The target was a YbjN domain-containing protein from Actinomycetes: MTSWTEVINYVRIRYEVLEENDDWLRFRLETEGDRTQQVSVHYAPDTLELSSPVGWADKIDMGKLRERAGAEKVGEVDVVDGVALLKHSVPVTDLGVREDFEPALKQIVANADRFERELAGTDDF

The starting binder was a nanobody, numbered sequentially along its chain: QVQLVESGGGLVQAGGSLRLSCAASGLSFRGYAMGWFRQAPGKEREFVAAISHGGRTEYADSVKGRFTISRDNSKNTQYLQMNSLKPEDTAVYYCAANSYGPHDSSKPYSYWGQGTQVTVSS

In silico complex, binder last:
Amino acid sequence: MTSWTEVINYVRIRYEVLEENDDWLRFRLETEGDRTQQVSVHYAPDTLELSSPVGWADKIDMGKLRERAGAEKVGEVDVVDGVALLKHSVPVTDLGVREDFEPALKQIVANADRFERELAGTDDF
Amino acid sequence: QVQLVESGGGLVQAGGSLRLSCAASGLSFRGYAMGWFRQAPGKEREFVAAISHGGRTEYADSVKGRFTISRDNSKNTQYLQMNSLKPEDTAVYYCAANSYGPHDSSKPYSYWGQGTQVTVSS
Repeated sequence: MTSWTEVINYVRIRYEVLEENDDWLRFRLETEGDRTQQVSVHYAPDTLELSSPVGWADKIDMGKLRERAGAEKVGEVDVVDGVALLKHSVPVTDLGVREDFEPALKQIVANADRFERELAGTDDF
Repeated sequence: QVQLVESGGGLVQAGGSLRLSCAASGLSFRGYAMGWFRQAPGKEREFVAAISHGGRTEYADSVKGRFTISRDNSKNTQYLQMNSLKPEDTAVYYCAANSYGPHDSSKPYSYWGQGTQVTVSS
């Protein structure tokens, strides 16, 4: 069983899976204060990339978002279909669920949810 | 992969009711914003109704109080109940889903169905 299969199984038993492809998974999980956050995970050789939405790019201060993400070193900011996404890439040699995936997931969820709350003021993403 | 399939359209007299359904495969409606749009001949496609992943609904002014959007997560299906129908409601109705965010009239939806015809006769 591959390391990616172990990540998929970890997510399936814990969280609400929204979409799934061969090397890509999207799901939603609960965060603090009865909030939720969507996460997408893309698996490629030597890399695990996580992304999570923060808000509509034309309704939040994108300059502030990029500045904070950079200063705090929590990821890069991208815009897809008008949505600001926080992205975090983790280089992996032997992908471990507990060693690599779980910490990366906790980090991106906490940061994206916080940015959504503080910059967009919503829980709609 | 992702498919949205509408059903329930047809011919109905003014003042009547129809219920449209949209079944999804390849994605979970529970986690997405879902919507209905319509397009009459010679007109641009227009927003009708949306329901967020959290259950909050939004309606075009022209249908408020007459149409109700809902979903059944166990069947991965959303519905549009259309009451007090008028000839102006005649259109092809499309089911749509948005990958990331809630409904926003200025943003495109990510996935679309092929549409179902609703015709309201006088």

Every structure and binding outcome here was computed, with no experimental measurement behind it.

## Design 1: L27->N

We began in the binder's CDR1 with L27->N, where leucine had rested against target E19. The variant looked like a far worse predicted binder than the running best, our starting sequence. No reliable pose emerged, so we could only suspect that the nonpolar packing mattered.

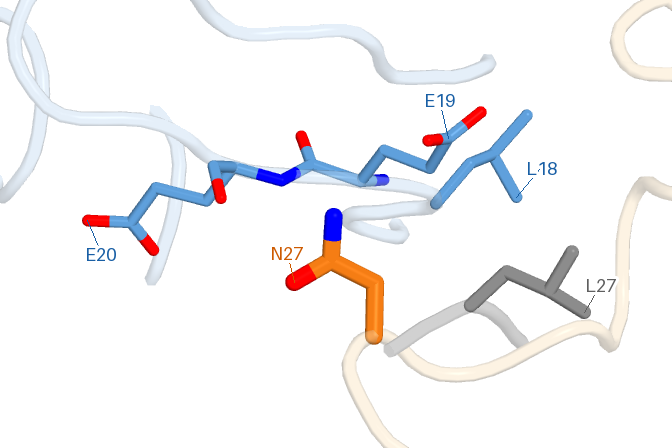
L27->N overlaid on the earlier pose, with the old side chain gray, the new one orange, and target L18, E19 and E20 blue. In every panel, a dashed line is a polar contact in that particular model; the text counts only contacts that most of the models share.

## Design 2: Y100->D

In CDR3, Y100->D replaced a tyrosine that hydrogen-bonded to target R26 and lay against R26, V83 and L85. The predicted consequence for complex formation was a large loss. The new contacts were uncertain, but a small, charged side chain probably suited that largely hydrophobic patch poorly.

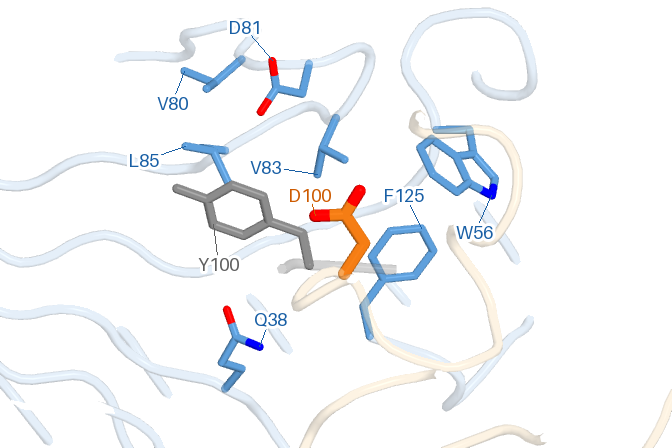
Y100->D overlaid on the earlier pose, near target W56, V83, L85 and F125.

## Design 3: N98->L

N98->L changed a CDR3 asparagine that only grazed target W56. The modelled grip loosened sharply, leaving no dependable pose. So faint a contact did not explain the result; perhaps asparagine helped shape the loop.

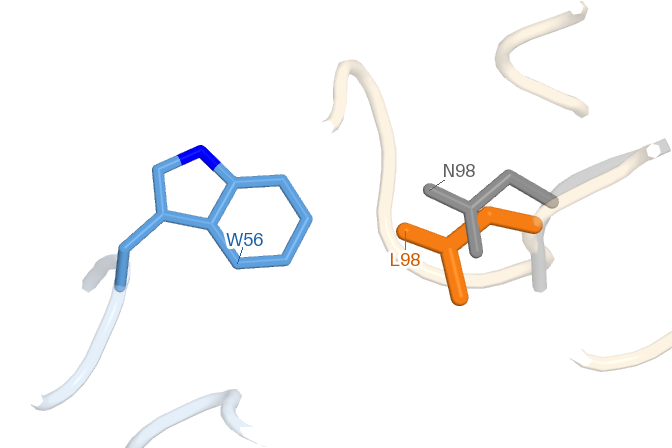
N98->L beside target W56.

## Design 4: R30->Y

Back in CDR1, R30->Y replaced an arginine that leaned on target E16 and formed a salt bridge with it. This looked like a much weaker binder in the prediction. Its placement was unclear, but neutral tyrosine could not preserve the charge pair, a likely cost.

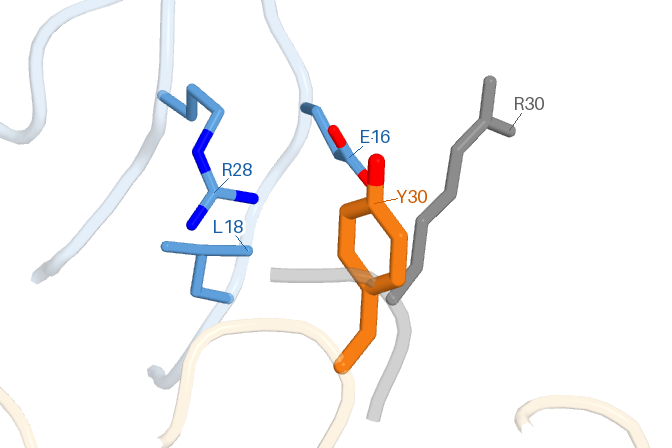
R30->Y with target E16, L18 and R28.

## Design 5: S28->L

Next came S28->L. This CDR1 serine touched target L18, and their backbones shared a hydrogen bond. The computed effect on binding was a heavy loss, without a trustworthy pose. Leucine has the same backbone groups, so its branched, nonpolar side chain may have hindered that close approach.

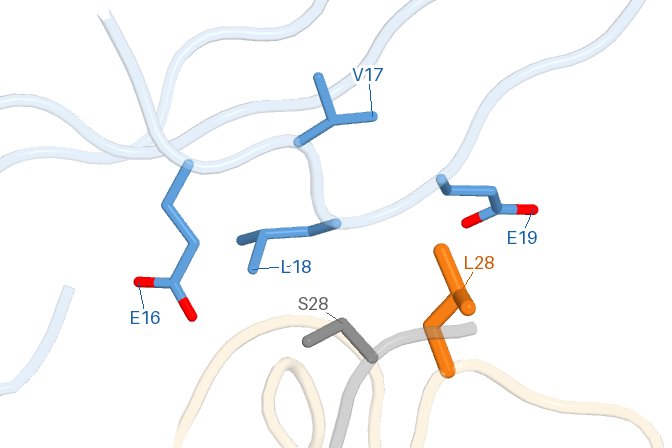
S28->L alongside target E16, V17, L18 and E19.

## Design 6: Y100->L

Y100->L returned to the tyrosine that met target R26, V83 and L85. The predicted grip slackened greatly, and no convincing pose was found. Hydrophobicity alone apparently fell short: leucine, like aspartate, lacked tyrosine's broad ring and far-reaching hydroxyl.

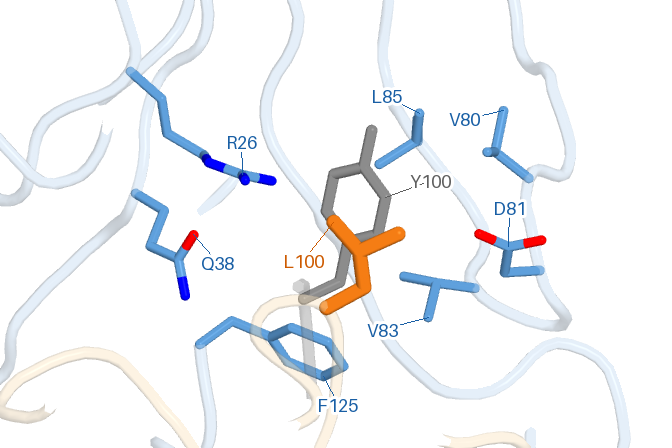
Y100->L among target R26, V83, L85 and F125.

## Design 7: Y111->K

At the end of CDR3, Y111->K replaced a tyrosine that lay against target E19 and hydrogen-bonded to it. The variant was predicted to bind far worse than the running best. Its contacts stayed unresolved, but a complementary charge seemingly could not stand in for the ring and its hydrogen bond.

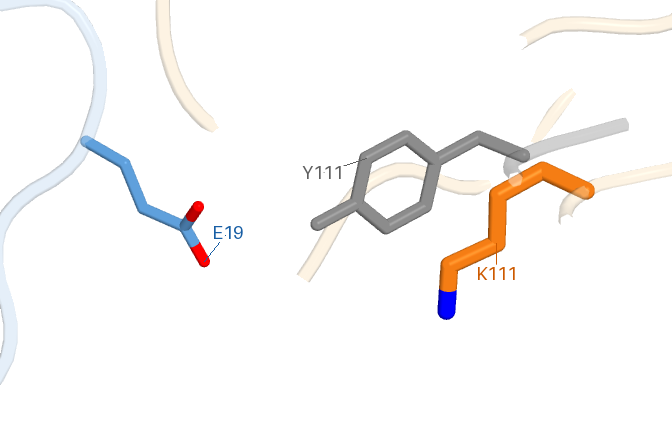
Y111->K beside target E19.

## Design 8: P102->Y

P102->Y exchanged a CDR3 proline nestled against target W56, D124 and F125. For modelled complex formation, this meant a large loss. With no settled pose, two explanations remained plausible: tyrosine crowded the site, or the loop needed proline's rigidity.

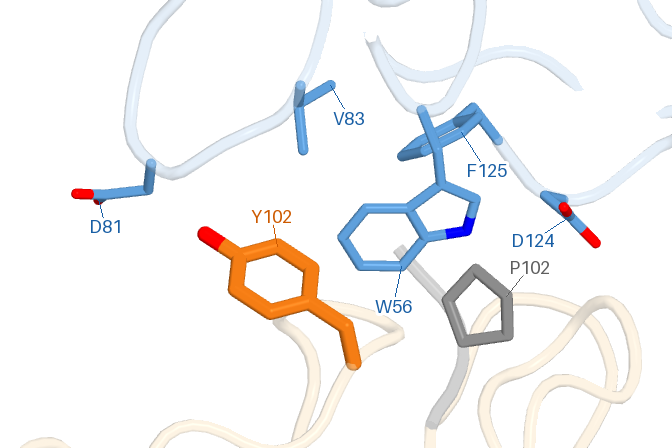
P102->Y near target W56, D124 and F125.

## Design 9: K107->M

K107->M replaced a CDR3 lysine that lay along target W56 and made a salt bridge with target D58. The computed grip weakened drastically, and the binder could not be placed reliably. It was tempting to blame the missing charge, but one replacement could not establish the cause.

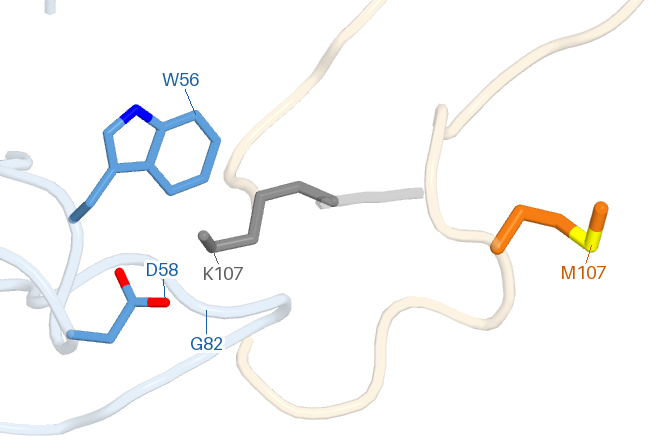
K107->M overlaid on the earlier pose, with target W56, D58 and G82.

## Design 10: P102->L

P102->L put leucine where proline had met target W56, D124 and F125. It looked like a far poorer predicted binder than the running best, still the starting sequence. Neither leucine nor tyrosine gave a clear pose, suggesting that proline's compact, constrained ring mattered.

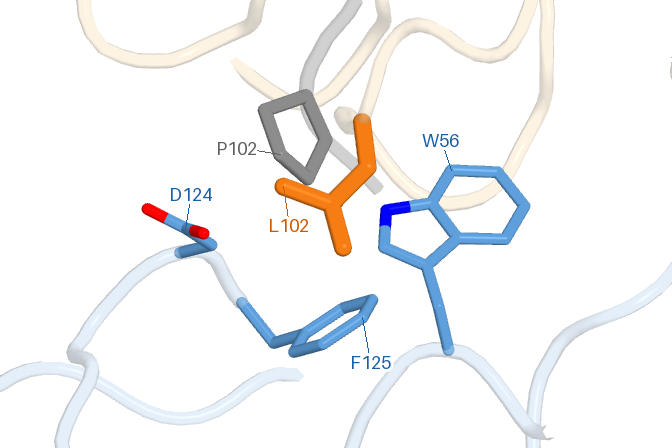
P102->L with target W56, D124 and F125.

## Design 11: K107->D

K107->D reversed the charge of the lysine that touched target W56 and paired with target D58. The predicted consequence was a large gain, and this became the running best.

What had happened? The aspartate made no lasting target contact, but the pose shifted. Binder Y100 now reached target W56 and F125, and the backbone hydrogen bond from binder G31 moved from target R28 to R26. Binder S28 lost both its contacts with target L18.

The benefit probably came from this new seating and its aromatic packing. Since methionine had fared badly, removing the positive charge was not enough, and the contacts did not reveal why aspartate favored the shift.

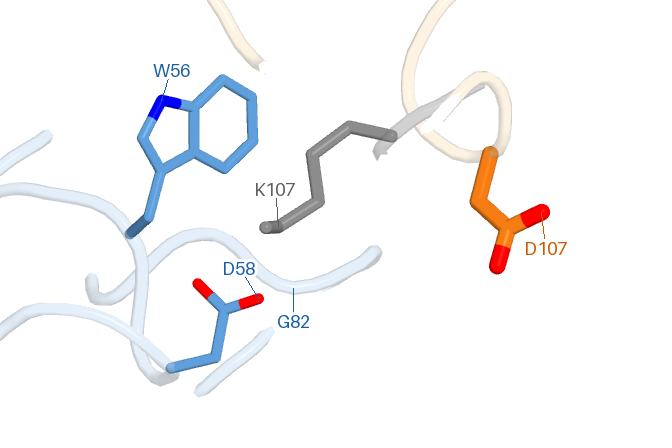
K107->D with target W56, D58 and G82.

## Design 12: D104->W

With K107->D carried forward, D104->W replaced a CDR3 aspartate that formed a salt bridge with target K59. The modelled grip neither tightened nor loosened appreciably, so the replacement was dropped.

Tryptophan merely brushed target D58 and K59. Binder E58 picked up a salt bridge to that lysine, while binder H103 lost its packing against it, and the backbone of binder R30 gained a hydrogen bond to target R28. These exchanges may have roughly cancelled.

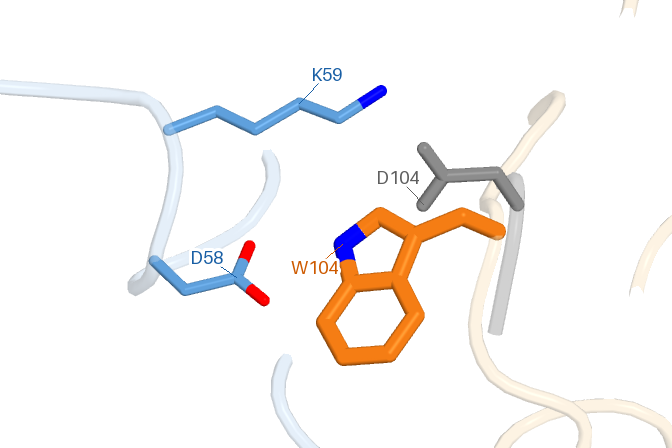
D104->W beside target D58 and K59.

## Design 13: H103->S

H103->S shortened a CDR3 histidine that sat against target W56 and K59 and hydrogen-bonded to target D58. The variant was expected to bind much worse than the running best. It had no dependable pose; serine was probably too small to supply both packing and the hydrogen bond.

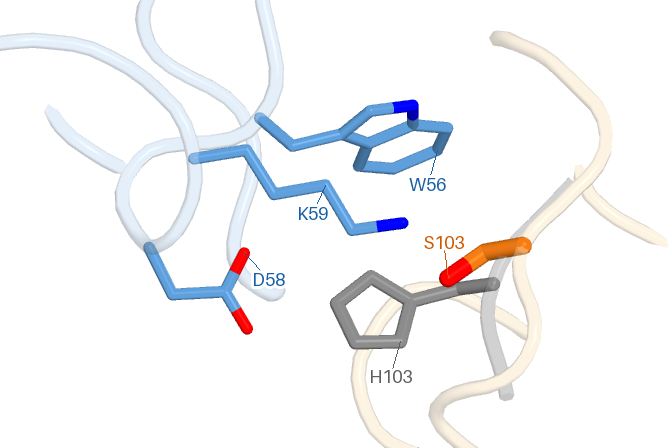
H103->S with target W56, D58 and K59.

## Design 14: S52->R

In CDR2, S52->R replaced a serine tucked against target D124. The computed result for complex formation was a steep loss. The geometry was unresolved, but there may have been too little room for arginine, however attractive the nearby negative charge.

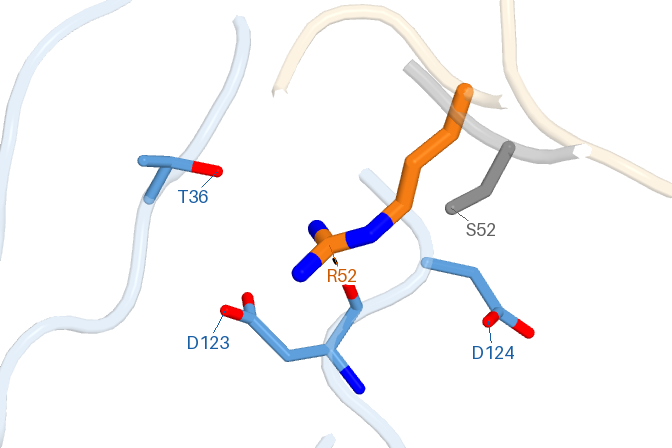
S52->R near target T36, D123 and D124.

## Design 15: P108->Y

P108->Y changed another CDR3 proline in contact with target W56. The predicted grip tightened, and the replacement joined K107->D in the running best.

Tyrosine kept that contact and extended to target D81. Elsewhere, binder R56 came to rest on target T122, while binder D104 lost its salt bridge to target K59. The broader packing plausibly outweighed that loss.

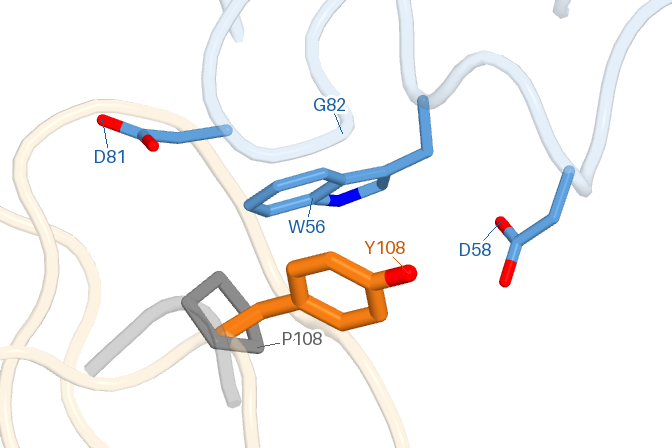
P108->Y with target W56, D58, D81 and G82.

## Design 16: S28->N

S28->N revisited the CDR1 serine, which had lost its steady target contacts when the pose shifted. This looked like a better predicted binder and became the running best, keeping both earlier replacements.

Asparagine hydrogen-bonded to the backbone of target V17 and touched target L18. Its amide likely offered a reach that serine lacked and a hydrogen bond that leucine's side chain could not make, although leucine had been tried before the shift.

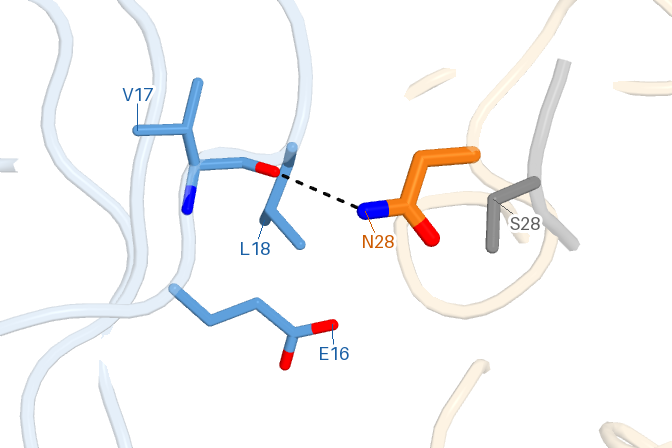
S28->N alongside target E16, V17 and L18.

## Design 17: H103->F

H103->F swapped the ring that lay against target W56 and K59 and hydrogen-bonded to target D58. For predicted binding, it brought a large loss, and the running best stood. No reliable pose emerged, but together with serine, phenylalanine suggested that this position needed a ring and hydrogen bonding in one side chain.

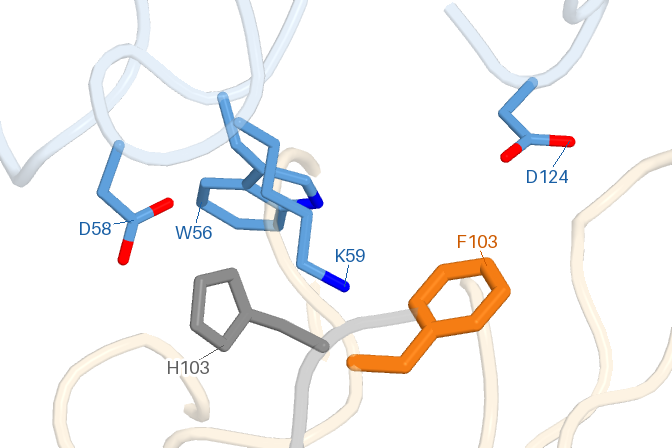
H103->F overlaid on the earlier pose, near target W56, D58, K59 and D124.

## What the predictions favored

The overall best was S28->N + K107->D + P108->Y, with a confidently modelled interface and far better predicted binding than the start: QVQLVESGGGLVQAGGSLRLSCAASGLNFRGYAMGWFRQAPGKEREFVAAISHGGRTEYADSVKGRFTISRDNSKNTQYLQMNSLKPEDTAVYYCAANSYGPHDSSDYYSYWGQGTQVTVSS

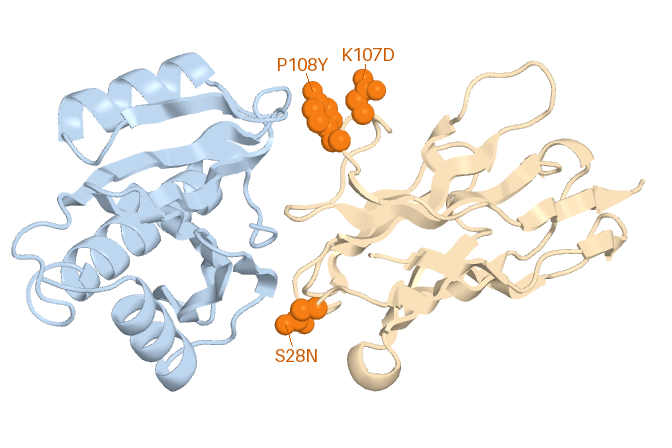
The whole final complex, with the target pale blue, the binder pale orange, and the side chains from S28->N + K107->D + P108->Y as orange spheres.

So what did this target want? The predictions favored a cluster of CDR3 rings around target W56: tyrosine at 100, compact proline at 102, histidine at 103 bonding to target D58, and tyrosine at 108 reaching target D81 and G82. They also preferred asparagine at binder position 98 and aspartate at 107, the latter apparently for its effect on the pose.

Around that cluster, they favored polar partners. Binder N28 met the backbone of target V17, binder Y32 and H53 hydrogen-bonded to target E19 and R28, and binder R30 and R56 paired with target E16 and D124, respectively. Y32, H53 and R56 were never varied, so their importance was only inferred from contacts. Binder L27 and Y111 seemed worth keeping, though they were tested only before the pose shifted, while D104 tolerated tryptophan.

The predictions argued against giving up binder R30 or the rings at 100, 102 and 103, placing leucine at 28 or 98 or methionine at 107, and introducing a long positive side chain at 52 or 111 merely because a target acid lay nearby.